# Substitutions in a minibinder against an S1 motif protein

A phenylalanine on a strand of the target, the S1 motif domain-containing protein of Photinus pyralis, lay against the fourth helix of an 87-residue helical minibinder. Every structure and binding outcome here was predicted, and nothing was measured.

Target sequence: MDFNRILNKINAAGIGKERKLLKVHEMEVGKVYEIEKFKSIFNAYGRGIVCELTDHVAFFLPQRMAREINDETITQFNKLKMGVVLKQDIIDEGLPQIQLVPIETND

Starting binder: SEEFKEIVEELLEIYYTTDKVEIRTDAGDAIALAVVRFNNKEEKYKNILYKILDEDEELFKGATPKEKADYIESADYITYQLEFINQ

That residue, target Phe60, met binder Asp76, Tyr77 and Tyr80. Binder helices 1 and 2 covered the target helix bearing Phe3, Ile6 and Ile10, while helices 3 and 4 met a target loop at Tyr45. Each variant was compared with the parent, the best design up to that point.

1. D76N replaced a helix 4 aspartate that hydrogen-bonded to target Asn43 and rested on target Phe60. Predicted recognition of the target was about equal to the parent's. Asparagine kept both contacts and added target Ile41, suggesting that the charge was dispensable.

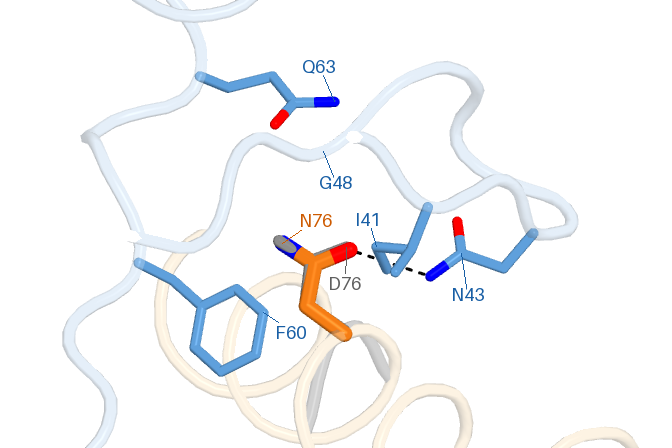
D76N near target Asn43 and Phe60, with the old side chain gray, the new one orange and target residues blue. The close-ups each come from a single predicted structure, whose polar contacts are dashed; only those that persist from model to model count as bonds in the text.

2. D76I exchanged the same partner of target Asn43 for a branched hydrocarbon. Predicted affinity fell sharply, and no reliable binding arrangement emerged. Unlike aspartate and asparagine, isoleucine has no side-chain hydrogen-bonding group, which probably mattered here.

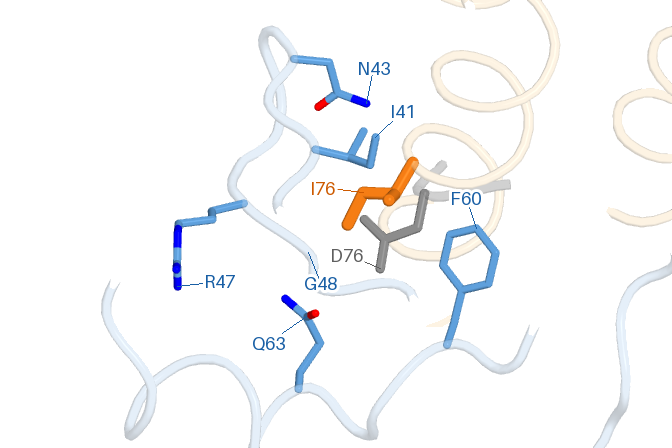
D76I near target Ile41, Asn43 and Phe60.

3. I72V shortened a helix 4 side chain lying against target Tyr45. All told, the variant was predicted to bind much as before. Valine retained that contact and also met target Gln63, so the extra carbon seemed unnecessary.

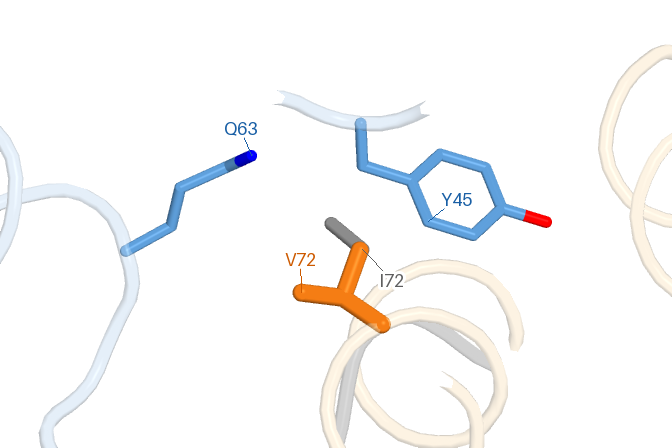
I72V beside target Tyr45 and Gln63.

4. V36N put an amide in helix 2, where valine had touched target Glu18. Modelled recognition roughly matched the parent's. Asparagine touched the same glutamate without gaining a hydrogen bond.

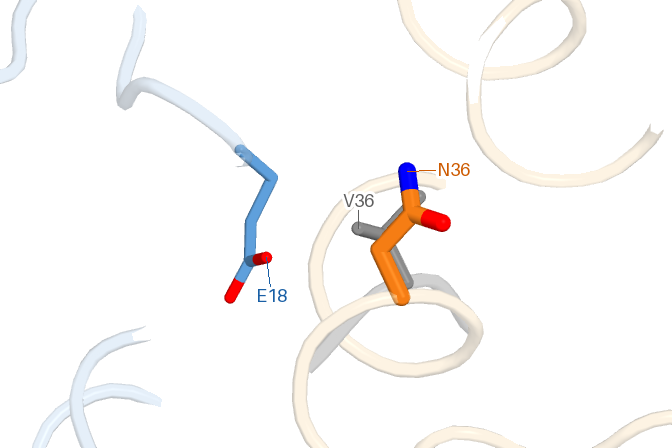
V36N beside target Glu18.

5. F38W enlarged a helix 2 ring that rested on target Ala13. Computed affinity held. Tryptophan also reached target Ile10, but the added contact brought no evident benefit.

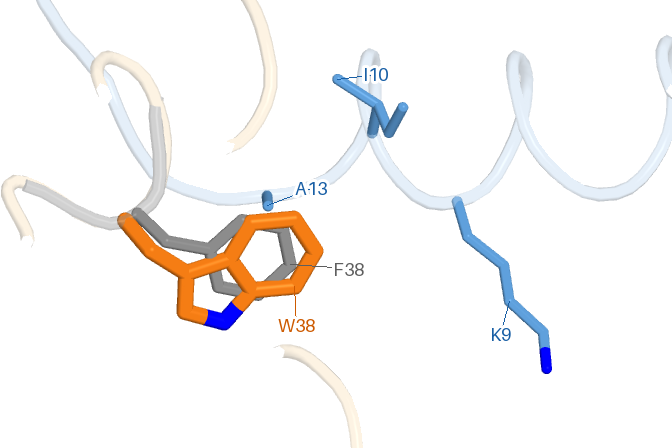
F38W near target Lys9, Ile10 and Ala13.

6. Y77P removed a helix 4 tyrosine that hydrogen-bonded to the backbone of target Arg19 and lay against target Lys20, Leu21 and Phe60. The variant was predicted to bind far more weakly and could not be placed reliably. Proline lacks the aromatic ring and hydroxyl and tends to break helices, and each could have contributed.

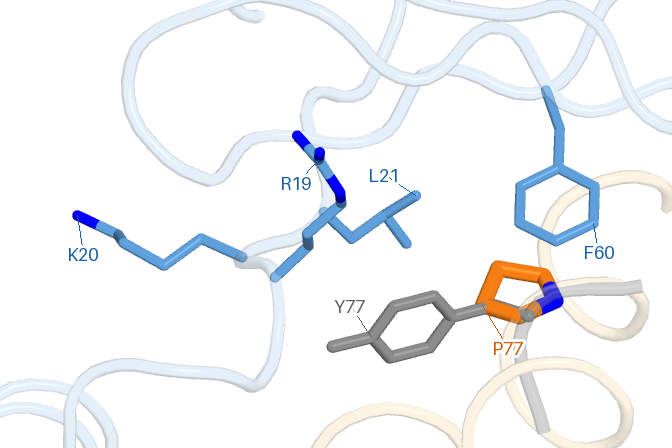
Y77P near target Arg19, Lys20, Leu21 and Phe60.

7. Y77M+Y80F changed that tyrosine together with binder Tyr80, which contacted target Val50, Glu52 and Phe60 and hydrogen-bonded to the glutamate. Predicted recognition was far poorer than the parent's, with no dependable model of the complex. Losing both hydroxyls was a plausible cause, although neither substitution was tested alone.

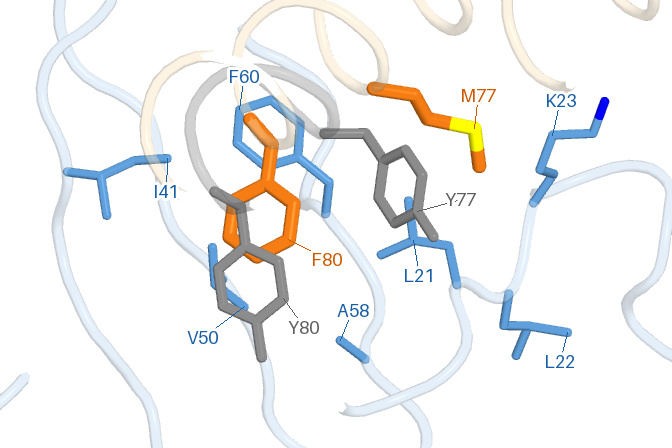
Y77M+Y80F near target Leu21, Val50 and Phe60.

8. A27S added a hydroxyl to a helix 2 alanine that only grazed target Phe3. Expected affinity stayed about level. Serine made equally little contact, consistent with a peripheral position.

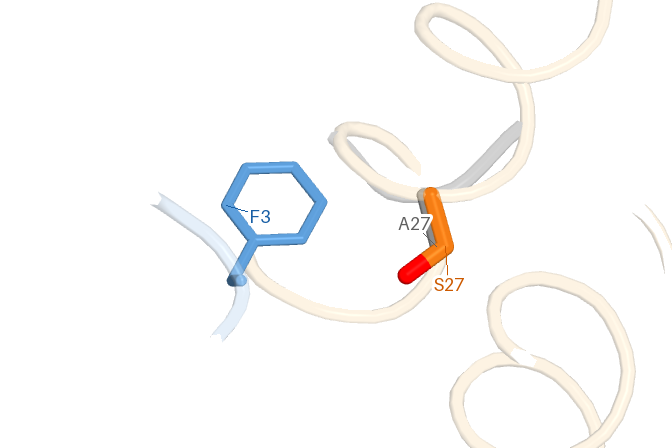
A27S beside target Phe3.

9. I14F+Y77D altered a helix 1 isoleucine touching target Met1 and the tyrosine bonded to target Arg19. Overall, modelled binding was weaker. The new phenylalanine met target Phe3 and Ile6, while the aspartate kept only target Leu21, and binder Ala30 and Glu73 lost contacts. The missing tyrosine was a likely cause, but the pairing left that uncertain.

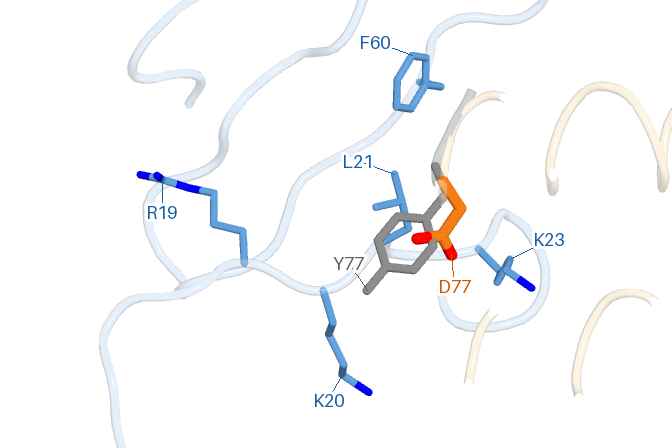
Y77D near target Arg19, Leu21 and Phe60.

10. V36S placed a small polar residue where valine had met target Glu18. Predicted recognition was essentially unchanged, so the starting design remained the parent. Serine kept the contact, with minor rearrangements elsewhere. Like asparagine, it suggested that this position did not need a hydrophobic side chain.

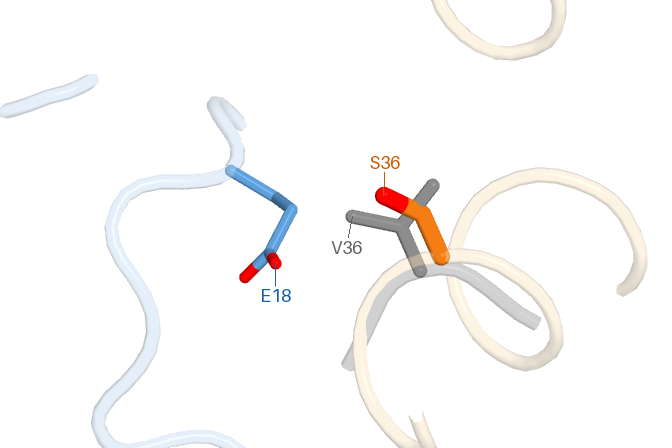
V36S beside target Glu18.

11. D29S+F84L changed a helix 2 aspartate that brushed target Leu21 and Lys23, and a helix 4 phenylalanine that brushed target Lys17. Predicted affinity increased, and this variant became the parent. Serine remained marginally in touch with target Leu21, and leucine had no consistent partner. These contacts did not explain the gain, and neither substitution could be credited alone.

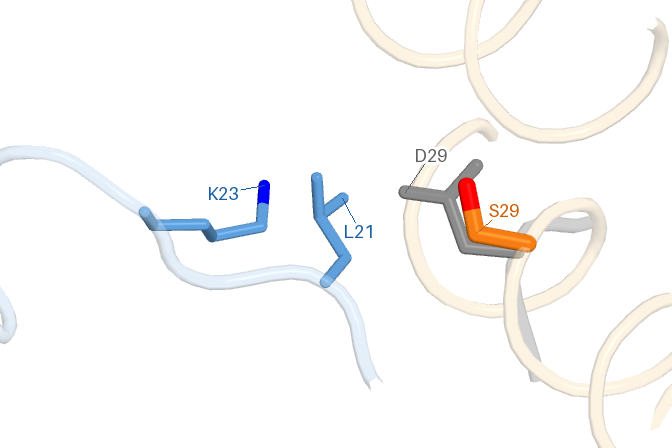
D29S near target Leu21 and Lys23.

12. Y77E put a carboxylate in place of the ring spanning target Arg19, Lys20, Leu21 and Phe60. The variant was predicted to bind far more weakly than the new parent. Glutamate retained target Leu21 and formed a salt bridge to target Lys23, but binder Asp26 lost its own bridge to that lysine. An ion pair apparently could not replace the tyrosine's packing and backbone hydrogen bond.

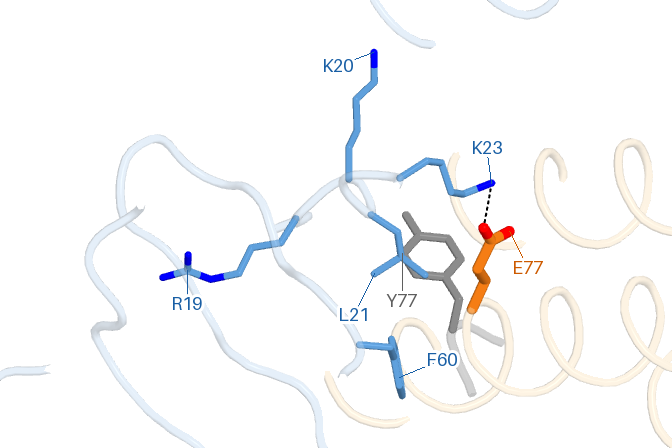
Y77E near target Arg19, Leu21, Lys23 and Phe60.

13. L33E+F60W replaced a helix 2 leucine touching target Ile10, Glu18 and Lys20, and the binder's own Phe60, in helix 3 against target Tyr45. Computed recognition was poorer than the parent's. Glutamate traded the leucine's packing for a salt bridge to target Lys20, and tryptophan scarcely met target Tyr45. Lost nonpolar contact at either position may have been responsible.

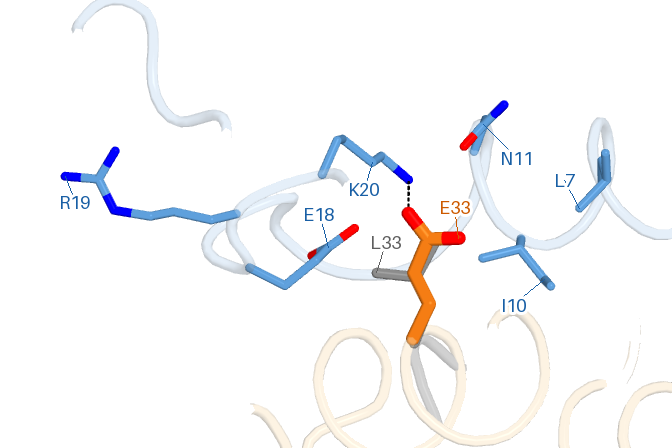
L33E near target Ile10, Glu18 and Lys20.

14. R37S removed a helix 2 arginine that lay along target Ile10 and Asn11, hydrogen-bonded to their backbones and formed a salt bridge with target Glu18. As a result, predicted affinity increased, and the substitution was carried forward. Serine only skimmed this region, while binder Ile14 regained contact with target Met1. The contacts offered no clear explanation, though confining a long, charged side chain may have cost more than its bonds returned.

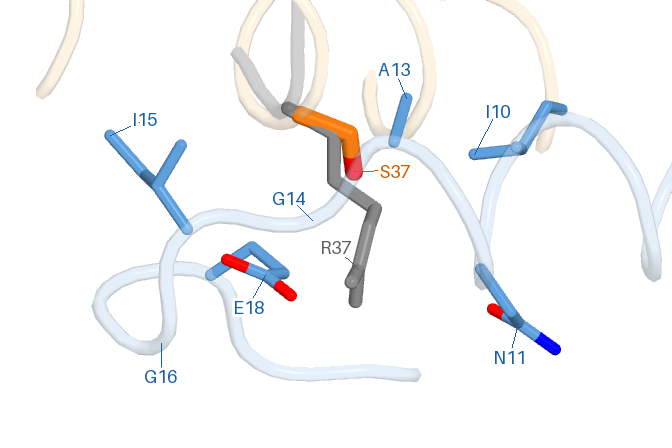
R37S near target Ile10, Asn11 and Glu18.

15. S37E+Y77H changed that lightly engaged serine and the tyrosine bonded to target Arg19. All told, modelled binding was much weaker. Glutamate hydrogen-bonded to the backbone of target Gly14 but sat near the like charge of target Glu18. Histidine preserved the tyrosine's contacts except target Lys20. Repulsion, the smaller ring or both could have accounted for the loss.

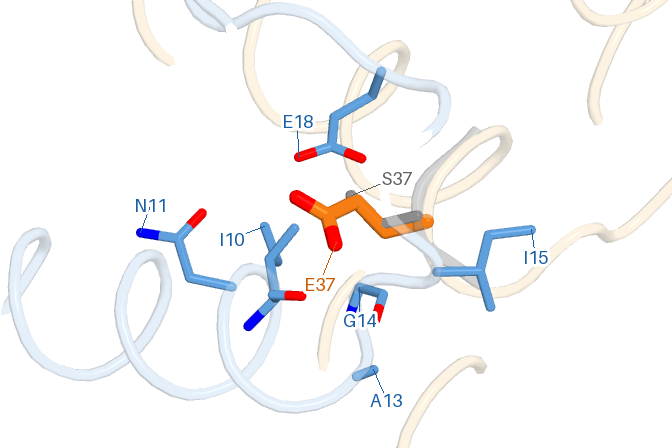
S37E near target Ile10, Gly14 and Glu18.

16. Y80H shrank the ring that covered target Val50 and Phe60 and hydrogen-bonded to target Glu52. Predicted recognition was much poorer than the parent's, and the binder's placement became uncertain. Histidine was probably too short and polar to cover these strands as tyrosine had.

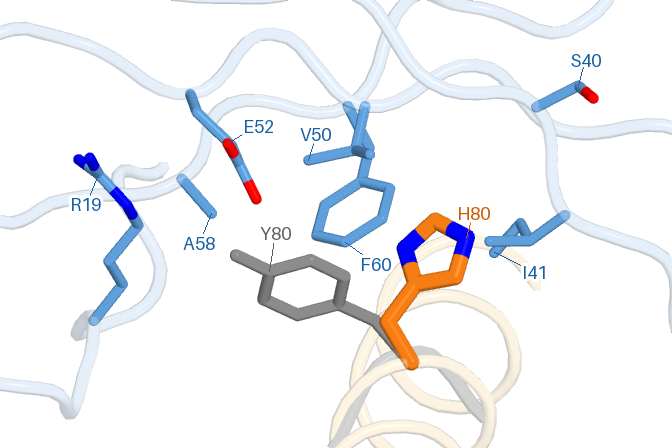
Y80H laid onto the parent's pose, near target Val50, Glu52 and Phe60.

17. A75L enlarged a helix 4 alanine that sat against target Tyr45. Computed affinity dropped steeply. Leucine still touched that ring, but binder Glu57 lost target Ala44, while binder Glu73 and Tyr80 gained target Phe60 and Ile41, respectively. The added bulk may have shifted a close fit.

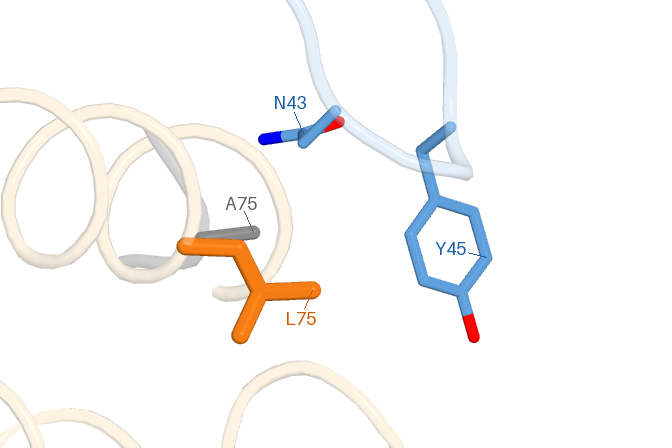
A75L beside target Asn43 and Tyr45.

18. S37H+E73D replaced the serine near target Gly14 and a helix 4 glutamate resting on target Leu21. The variant was expected to bind far more weakly. Histidine hydrogen-bonded to target Glu18, aspartate hardly reached target Leu21, and binder Ile7, Ala34 and Phe38 lost contacts with the target helix. Crowding at position 37 was a possible cause, though not separable from the shortening at 73.

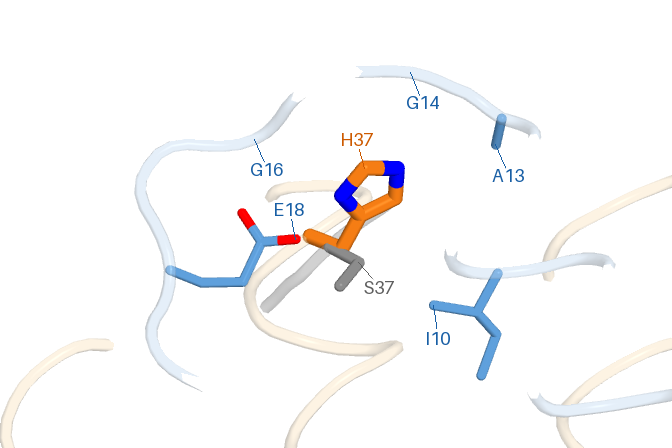
S37H near target Gly14 and Glu18.

19. E3D+E73P changed a helix 1 glutamate that grazed target Lys9 and the glutamate on target Leu21. Predicted recognition was about equal to that of the parent, which was retained. Aspartate had no lasting contact, and proline lightly met target Leu21 and Phe60. New contacts from binder Asp56 to target Tyr45 and binder Thr79 to target Asn43 may have offset any loss.

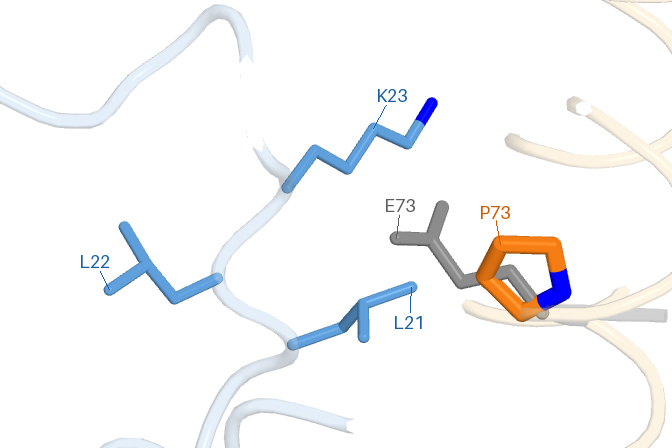
E73P near target Leu21, Leu22 and Lys23.

The best design was variant 14, carrying D29S+R37S+F84L. It was predicted to bind far better than the starting design, with a confidently modelled interface.

Final binder: SEEFKEIVEELLEIYYTTDKVEIRTDAGSAIALAVVSFNNKEEKYKNILYKILDEDEELFKGATPKEKADYIESADYITYQLELINQ

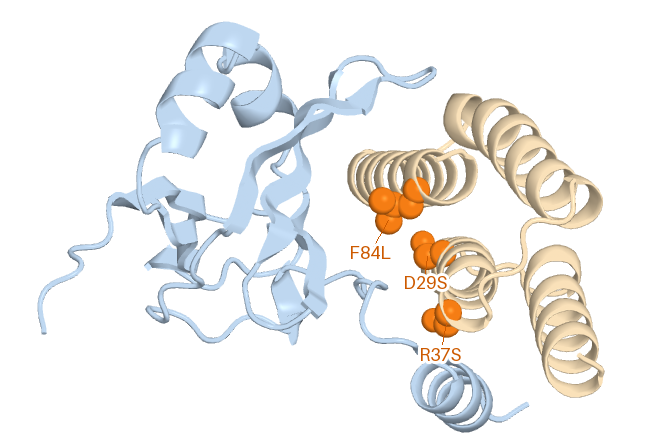
The final complex, with the target pale blue, the binder pale orange and side chains that differ from the start as orange spheres.

The predictions favored an interface built around binder helix 4: Tyr77 against target Leu21, Phe60 and the Arg19 backbone, Tyr80 across target Val50, Glu52 and Phe60, and aspartate or asparagine at 76 to hydrogen-bond with target Asn43. Small Ala75 suited the space beside target Tyr45. Nonpolar binder residues, including Ile7, Leu11, Leu33 and Ala34, covered the target helix, although their individual contributions were not isolated.

Serine was the favored residue among those tried at binder position 37, and Ser29 and Leu84 were favored as a pair. Positions 27, 36, 38 and 72 tolerated the changes tried. The predictions argued against replacing either tyrosine, adding bulk at 75 or removing the polar group at 76. Less certainly, because the substitutions came in pairs, they also disfavored glutamate at 33 and glutamate or histidine at 37, even where a new salt bridge or hydrogen bond formed.